# Substitutions in a minibinder against a catechol 2,3-dioxygenase-like enzyme

A tyrosine on one of the target's strands, approached by two binder helices at once, was the landmark of this site. The target was a catechol 2,3-dioxygenase-like lactoylglutathione lyase family enzyme, and the binder was a helical minibinder of 64 residues.

Target sequence: MKTNDNDPFKDSAITTILVVSDILKSKDFYVDVLGAKIFREYGGDSLVLEFLGNWILLVTPGGPTEDKPEIHFAVTANTNIVSHSYTIRVKDCKRSYQILKERGADFITPPFIRGAESRCFFRDPDGHLFEISEFRG

Starting binder: GELSDDEAFELAAAALRELEENDSDDYSEVDEILNKYPSKPSGYFLYLVQALILRAQRRRRRRR

Predicted starting complex, target first:
């Protein structure tokens, strides 16, 4: 039997933390527009979601703490600059676009075809970027 | 006036430990403490929430 005792993440899990300005507005978006499921919510300041097999923790902004003394959790000042994004592989990009747009997603463009791919992007209420993408090939 | 950050952390950590020792699905005690946590979002609060997430993922993997 082979073991990987030198694996620092053995039996670990990863969770994405997104900083949001208004937890109730974000809750409405992630649940009602994206269809995420609520796992836990606490004090109006944090919301744990399950979305497409991923854990997402929404938190309101916060300053440094003892374990990260110079690090702030903050929303971006410029939503035209991203350092992180989600991509979601979908079966029918045009159909997904239509459903999400009708539910209130803020798409930058309609689906755009580039070679064998059809894709488009939308933002959450704080500018976190999502791509939906269909591979046609 | 309620609990200090350290007091809330100790209570929530103990409740989480009890949940783990009993292999329970009853999160009500931990949730009650986290709902009233005095400093949000703090490093201690985020730590506790992440611990709950990790526990849930471990239990789902064991039950598949």
């Amino acid at each position: 039997m082979k073991t990987n005792d030198n694996d620092p993440f053995k039996d670990s899990a990863i969770t994405t933390i997104l900083v949001v300005s208004d937890i109730l507005k974000s809750k409405d978006f992630y649940v009602d527009v994206l269809g995420a499921k609520i796992f836990r919510e606490y004090g109006g300041d944090s919301l744990v979601l399950e979305f497409l097999g991923n854990w997402i923790l929404l938190v309101t902004p916060g300053g440094p703490t003892e374990d990260k003394p110079e690090i702030h959790f903050a929303v971006t000042a410029n939503t035209n600059i991203v350092s992180h994004s989600y991509t979601i592989r979908v079966k029918d990009c045009k159909r997904s676009y239509q459903i999400l747009k009708e539910r209130g997603a803020d798409f930058i463009t309609p689906p755009f075809i580039r070679g064998a791919e059809s894709r488009c992007f939308f933002r959450d209420p704080d500018g976190h970027l999502f791509e939906i993408s269909e591979f046609r090939g | 006036g309620e609990l200090s950050d350290d007091e809330a952390f100790e209570l929530a950590a103990a409740a989480l430990r009890e949940l783990e020792e009993n292999d329970s699905d009853d999160y009500s005690e931990v949730d009650e403490i986290l709902n009233k946590y005095p400093s949000k979002p703090s490093g201690y609060f985020l730590y506790l929430v992440q611990a709950l997430i990790l526990r849930a993922q471990r239990r789902r993997r064991r039950r598949r």

That tyrosine, Tyr42, shared the target's strands with hydrophobic Phe39, Val48, Trp55, Leu57 and Val59 and charged Arg40, Asp45 and Glu50. Target loops added Gly43, Asp67, Lys68 and Phe73. Every structure and outcome here was computed with a structural model, and none was verified by measurement.

Candidate 1. S39N, in a binder loop, ranked about level with the starting design. Ser39 had no steady contact with the target, and the model could not place the asparagine reliably. The substitution was not kept.

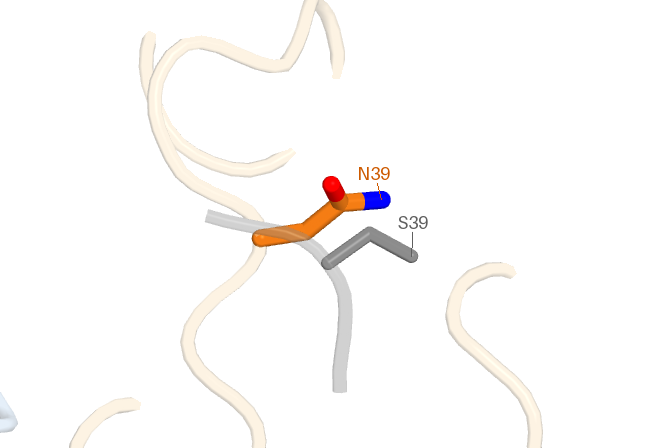
S39N is overlaid on the earlier design's pose, with the old side chain gray and the new one orange, while target residues, otherwise blue, lie too far away to be drawn. Each close-up shows one of several predicted models, with close polar atoms joined by dashes; the text counts only contacts that most of the models share.

Candidate 2. D31W and Q50I together were predicted to destabilize the complex. In binder helix 2, Asp31 had formed a salt bridge with target Arg40 and a hydrogen bond to target Tyr42, while Gln50 in helix 3 had no steady partner. Losing the carboxylate was a plausible cost, but the substitutions were not separated and both new residues had uncertain positions.

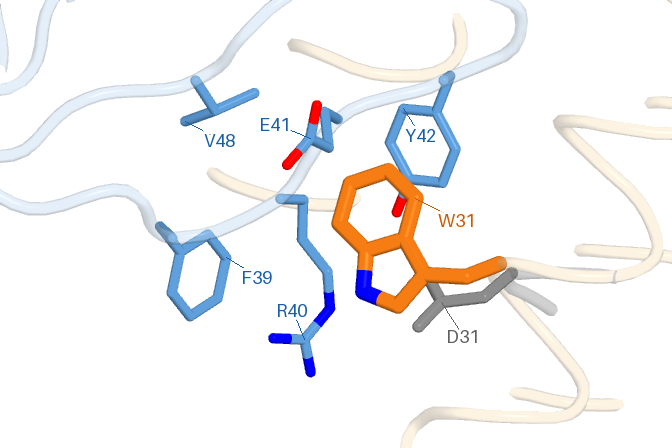
D31W is overlaid on the earlier design's pose, beside target Phe39, Arg40 and Tyr42.

Candidate 3. Q50F left predicted affinity essentially unchanged. The binder's glutamine had no lasting contact to give up, and the phenylalanine could not be located with confidence. The starting design remained the best design so far.

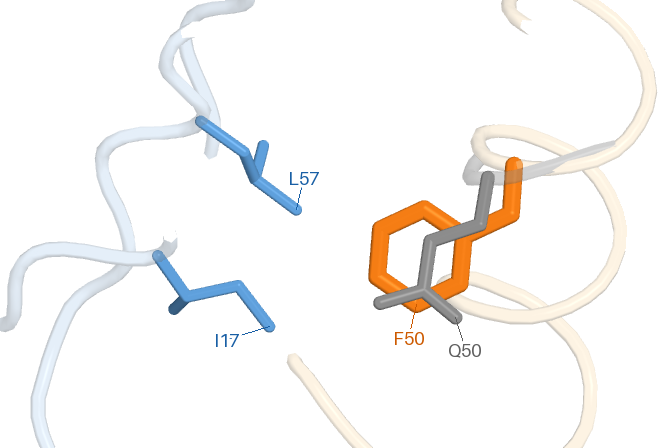
Q50F is shown with target Ile17 and Leu57.

Candidate 4. D31T, I53V and L54K gave a predicted loss. In binder helix 3, Ile53 had rested against target Thr15, Val48 and Trp55, and Leu54 against target Ser12 and Ala13. The candidate shrank one hydrophobic side chain, put a charge in place of another and removed the acid paired with target Arg40. Any of these could have hurt, and the new geometry was too uncertain to say which.

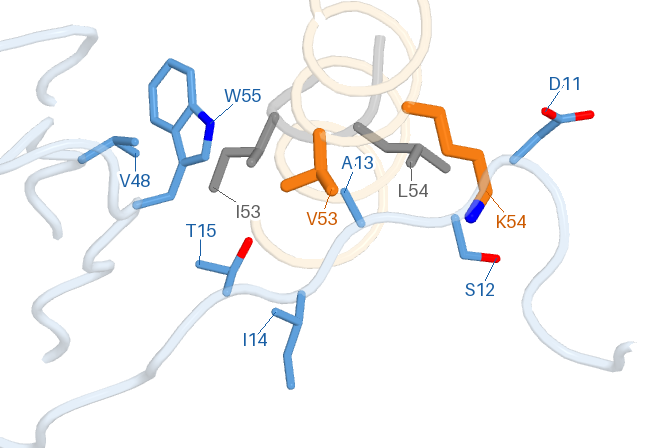
L54K and I53V are overlaid on the earlier design's pose, near target Ser12, Ala13, Thr15, Val48 and Trp55.

Candidate 5. L34M, N35D and A56E were predicted to stabilize the complex. In binder helix 2, Met34 stayed against target Tyr42, while Asp35 gave up that contact but kept a hydrogen bond to the backbone of target Gly43. In helix 3, Glu56 met target Phe39, as the alanine had. Binder Lys40 gained a salt bridge with target Asp45, and binder Arg60 lost contact with target Trp55. The new charge pair may have helped, though no single substitution could be credited. All three were carried forward.

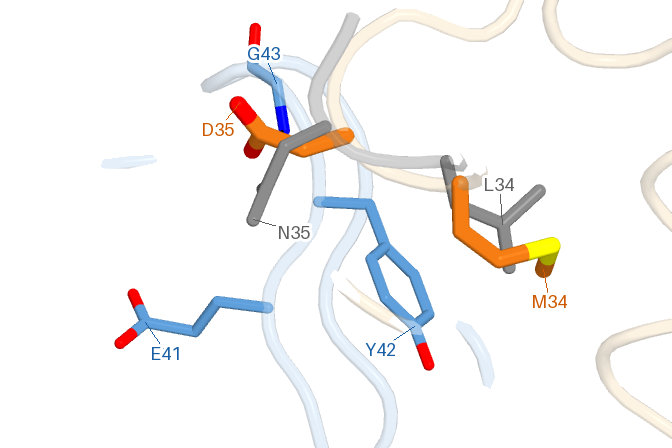
N35D and L34M are shown with target Glu41, Tyr42 and Gly43.

Candidate 6. With P41T, predicted affinity rose. Pro41, in the binder loop before helix 3, had touched target Val59 and Phe73. Threonine kept both, reached target Gly62 and made a backbone hydrogen bond to target Lys68. Nearby, the backbone of binder Gly43 bonded to target Asp67, and binder Lys40 settled against target Tyr42 and Ser46. Proline restricts the backbone, so replacing it may have let the loop fit more closely. This became the best design so far.

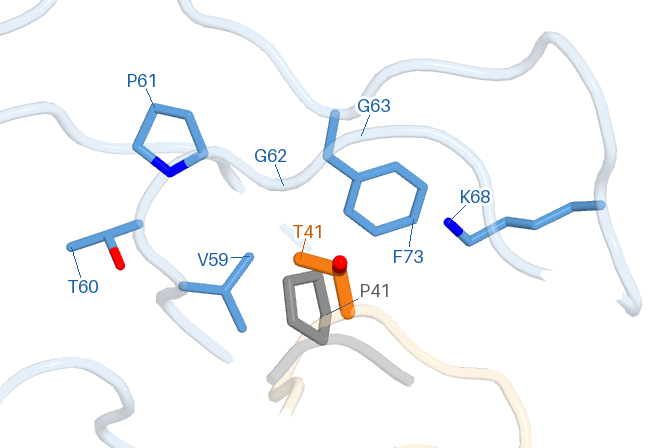
P41T is shown with target Val59, Gly62, Lys68 and Phe73.

Candidate 7. Q57F ranked far lower than the best design so far. Gln57, in binder helix 3, had only grazed target Ala13 and Trp55, and the phenylalanine had no dependable placement. Such light contacts did not explain so large a loss.

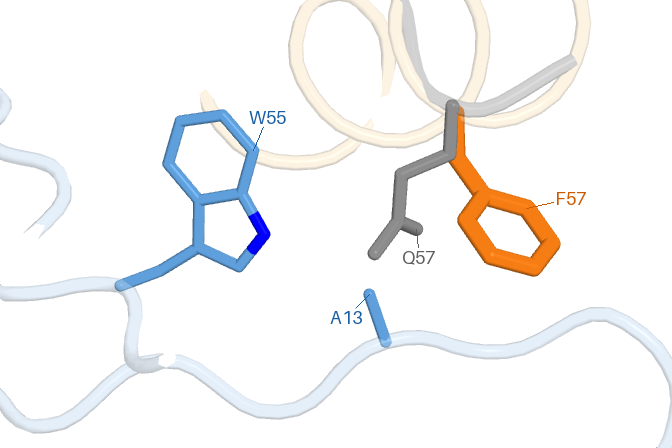
Q57F is shown with target Ala13 and Trp55.

Candidate 8. D35N and T41F were predicted to impair binding severely. Binder Asn35 still bonded to the backbone of target Gly43 and touched Tyr42, but lacked the aspartate's bond between the two main chains. Binder Phe41 covered target Val59, Pro61, Gly62 and Phe73 without the bond to Lys68. Binder Lys40 left target Tyr42, Asp45 and Ser46 for Thr60 and Pro61. Its broken salt bridge may have contributed, though either substitution could have been responsible.

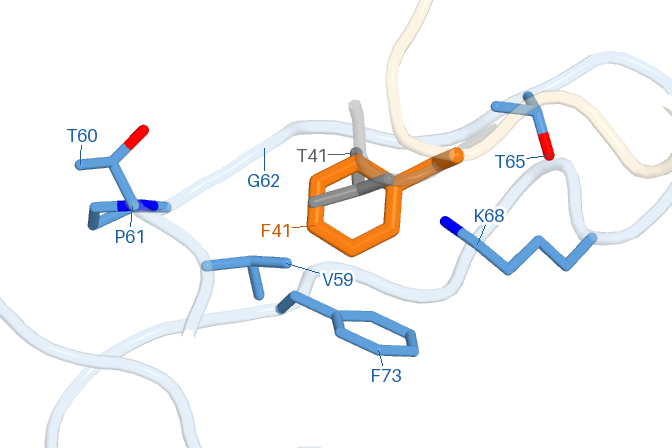
T41F is shown with target Val59, Pro61, Gly62, Lys68 and Phe73.

Candidate 9. Predicted affinity fell with K40R. In the binder loop, arginine lay against target Tyr42, Asp45 and Ser46 and formed the salt bridge with Asp45, just as lysine had. The contacts did not account for the difference, but keeping the positive charge was evidently not enough.

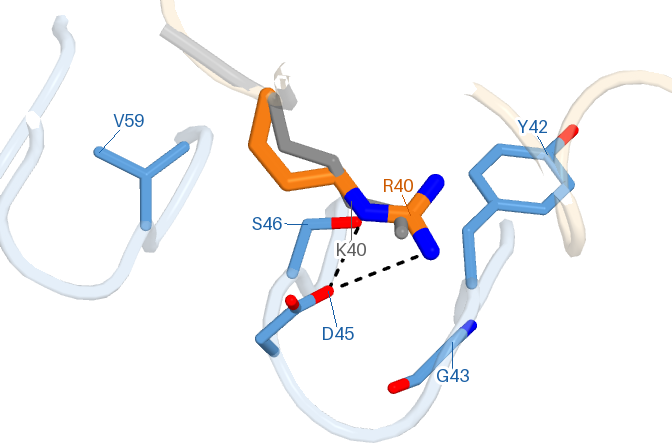
K40R is shown with target Tyr42, Asp45 and Ser46.

Candidate 10. V49L, in binder helix 3, was predicted to destabilize the complex. Leucine kept the valine's contact with target Val48 and also reached Leu57. However, binder Thr41, Leu46 and Ile53 lost touch with target Gly62, Phe73 and Val48, respectively. The longer side chain may have acted as a wedge, gaining a contact at its neighbours' expense.

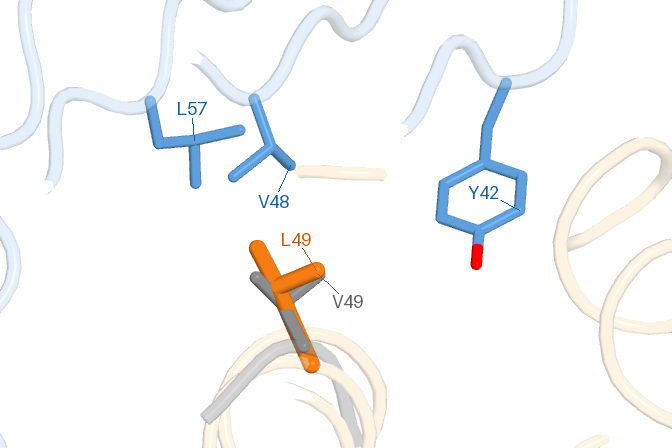
V49L is shown with target Tyr42, Val48 and Leu57.

Candidate 11. F45L produced a large predicted loss. Phe45, early in binder helix 3, had lain against target Tyr42 and Ser46, whereas leucine only brushed target Val59. Binder Lys40 also lost its hold on target Tyr42 and Ser46 and its salt bridge with Asp45. The broad aromatic ring probably both filled this space and helped seat the adjacent loop.

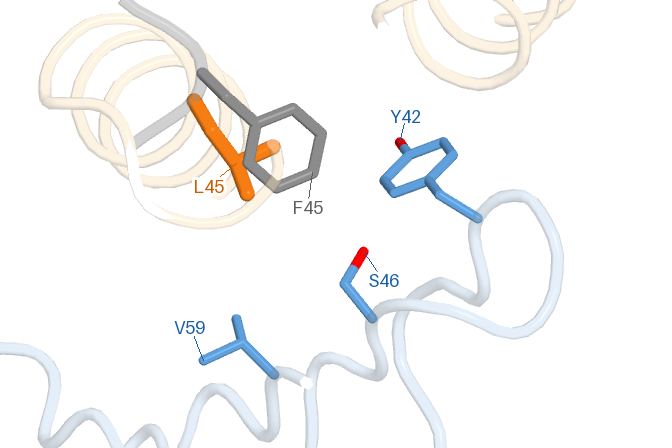
F45L is shown with target Tyr42, Ser46 and Val59.

Candidate 12. The combination of L19E, Y27T and D35S ranked lower. Position 19, in binder helix 1, had no steady target contact before or after. In a binder loop, Thr27 made a hydrogen bond to target Arg40 where the tyrosine had leaned against it, and binder Asp31 gained close contact with the same arginine. Binder Ser35 touched target Tyr42 but lost the aspartate's hydrogen bonding to target Gly43, one possible cause of the decline.

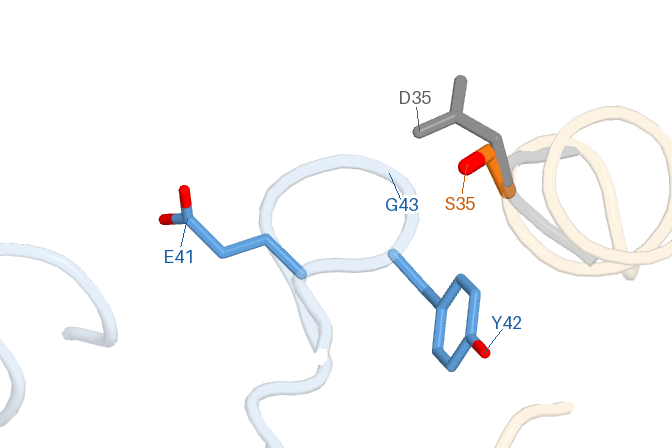
D35S is shown with target Glu41, Tyr42 and Gly43.

Candidate 13. With E56D, predicted affinity fell sharply. The shorter acid in binder helix 3 still touched target Phe39, and binder Leu52 now reached that ring too, so the contacts offered no explanation. Aspartate suits a helix less well than glutamate and may have weakened this part of the binder.

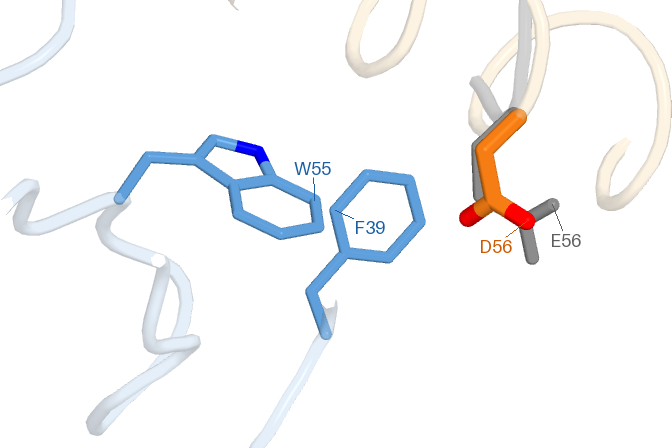
E56D is shown with target Phe39 and Trp55.

Candidate 14. D35Y, L46W and I53Y were predicted to destabilize the complex greatly. Binder Asp35 had bonded to target Gly43, binder Leu46 had met target Ile17 and Phe73, and binder Ile53 had nestled among target Thr15, Phe39, Val48 and Trp55. None of the replacements could be positioned reliably. Large rings may have crowded an already close fit, but their separate effects were unknown.

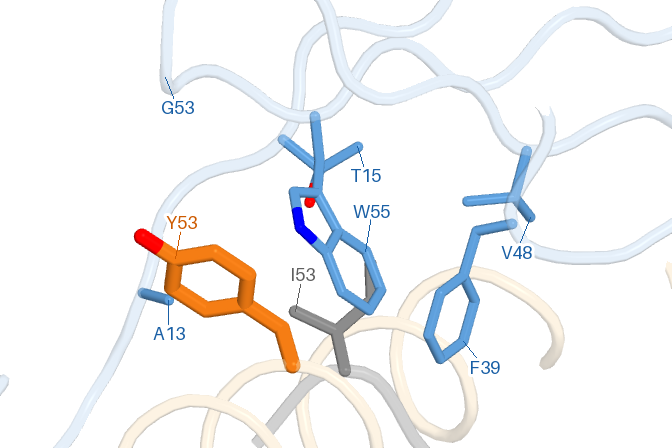
I53Y is shown with target Thr15, Phe39, Val48 and Trp55.

Candidate 15. L46I was predicted to improve binding. In binder helix 3, isoleucine kept the leucine's contacts with target Ile17 and Phe73, and binder Leu52 gained one with target Phe39. That contact had also appeared with E56D, so it was no guarantee of a gain. Branching nearer the backbone may have matched this hydrophobic patch better at the same volume. The substitution joined those of candidates 5 and 6 in the best design so far.

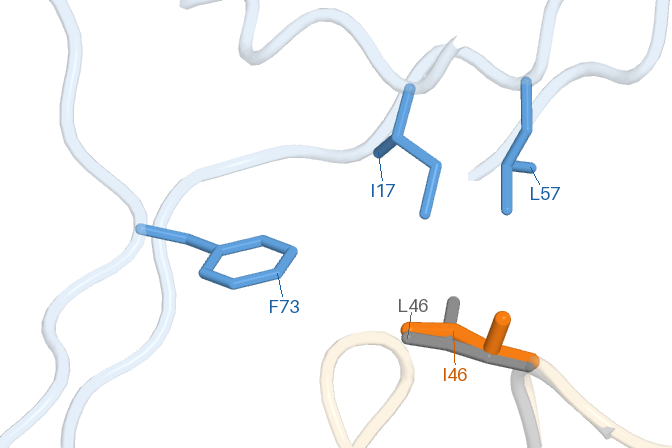
L46I is shown with target Ile17, Leu57 and Phe73.

Candidate 16. Y27T with R55K brought a predicted gain. Binder Thr27 again replaced the tyrosine's contact with target Arg40 by a hydrogen bond, and the main-chain bond between binder Asp35 and target Gly43, absent in candidate 15, returned. Position 55, in binder helix 3, had no steady partner as either residue. A small hydroxyl side chain plausibly suited the arginine, although R55K could have acted indirectly. The result also suggested that L19E or D35S lay behind the loss in candidate 12. Y27T and R55K were both kept.

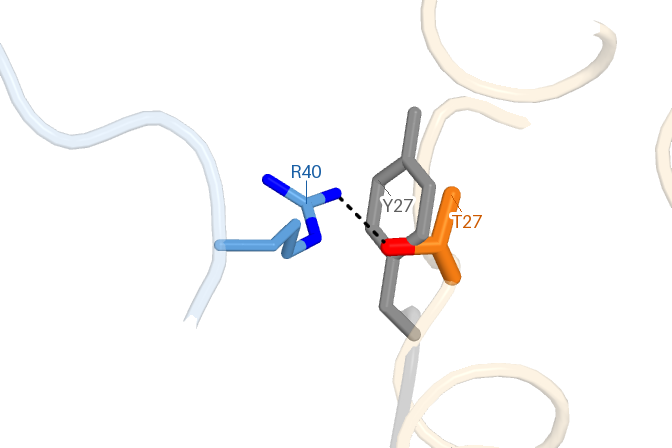
Y27T is shown with target Arg40.

Candidate 17. E29G ranked far lower. Neither residue at this position in binder helix 2 made steady contact with the target. Even so, binder Asp35, Thr41 and Gln50 lost hydrogen bonds with target Gly43, Lys68 and Ala13, respectively, while binder Leu54 came against that alanine. Glycine is flexible and tends to weaken helices, so a loosened helix may have disturbed the interface from a distance.

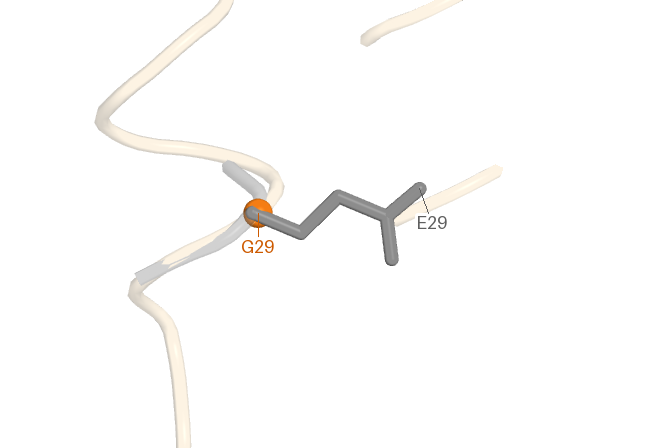
E29G is shown with no target residue near enough to be drawn.

Candidate 18. S39N, now made in the design from candidate 16, was predicted to be about neutral. Serine and asparagine in this binder loop both just skimmed target Thr65, consistent with a peripheral position. Binder Gln50 gained a contact with target Ala13 to no clear benefit, and the substitution was not kept.

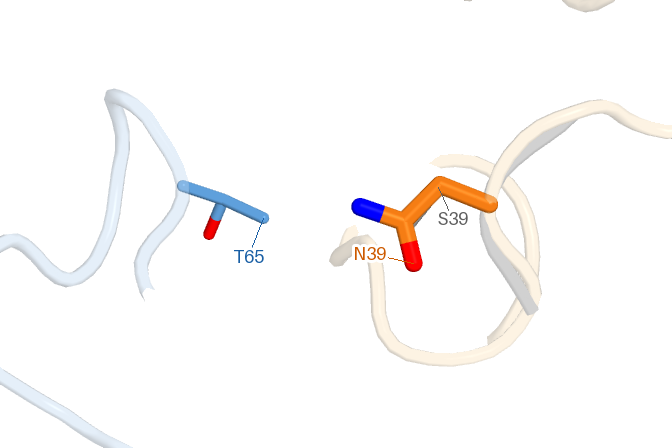
S39N is shown with target Thr65.

Candidate 19. D31N and K40Y led to a large predicted loss. Binder Asn31 kept the hydrogen bond to target Tyr42 but not the salt bridge with target Arg40. Binder Tyr40 spread over target Tyr42, Gly43, Asp45 and Ser46, with no charge to pair with the aspartate. Backbone hydrogen bonds from the binder to target Gly43 and Lys68 also disappeared, as did the contact between binder Val49 and target Leu57. Removing the charge pairs was a likely cause, though the share of each substitution was unknown.

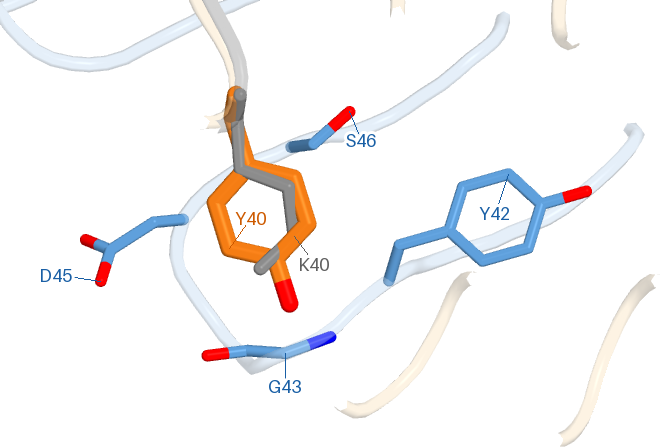
K40Y is shown with target Tyr42, Gly43, Asp45 and Ser46.

The best design overall was candidate 16, which carried Y27T, L34M, N35D, P41T, L46I, R55K and A56E. It ranked far higher than the starting design, and its interface was predicted with confidence.

Final binder: GELSDDEAFELAAAALRELEENDSDDTSEVDEIMDKYPSKTSGYFIYLVQALILKEQRRRRRRR

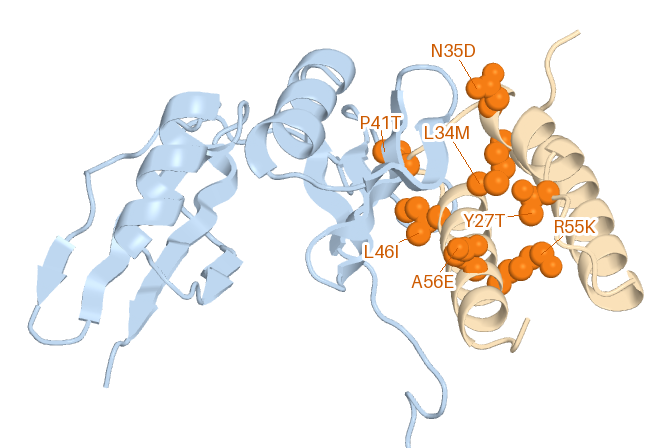
The whole final complex is shown with the target pale blue, the binder pale orange and the side chains that differ from the start as orange spheres.

The predictions favored a binder that enclosed target Tyr42 and paired with the charges on either side of it. Binder Phe45 and Met34 lay against the ring, and the aromatic side chain at 45 was much preferred to leucine. An acid at binder position 31 met target Arg40, and a lysine at binder position 40, preferred to arginine, met target Asp45. Short polar side chains completed this region: binder Thr27 bonded to target Arg40, binder Asp35 to target Gly43, and the loop carrying binder Thr41 brought its backbone to target Lys68.

Along binder helix 3, the predictions favored compact, branched hydrophobic residues: Ile46 against target Ile17 and Phe73, Val49 against target Val48 and Leu57, and Ile53 among target Phe39, Val48 and Trp55, although position 53 was never varied alone. Glutamate was preferred to aspartate at binder position 56, beside target Phe39. At the edges, binder Gln50 bonded to target Ala13 and Thr15, and binder Arg60 paired with target Glu50.

The predictions argued against removing the binder's charges at 31 and 40 together, lengthening Val49 to leucine, placing phenylalanine at 57, or adding several large rings to the interface at once. They also disfavored glycine at 29 and aspartate at 56, which suggested that residues supporting the binder's helices mattered even where the substitution removed no direct contact of its own.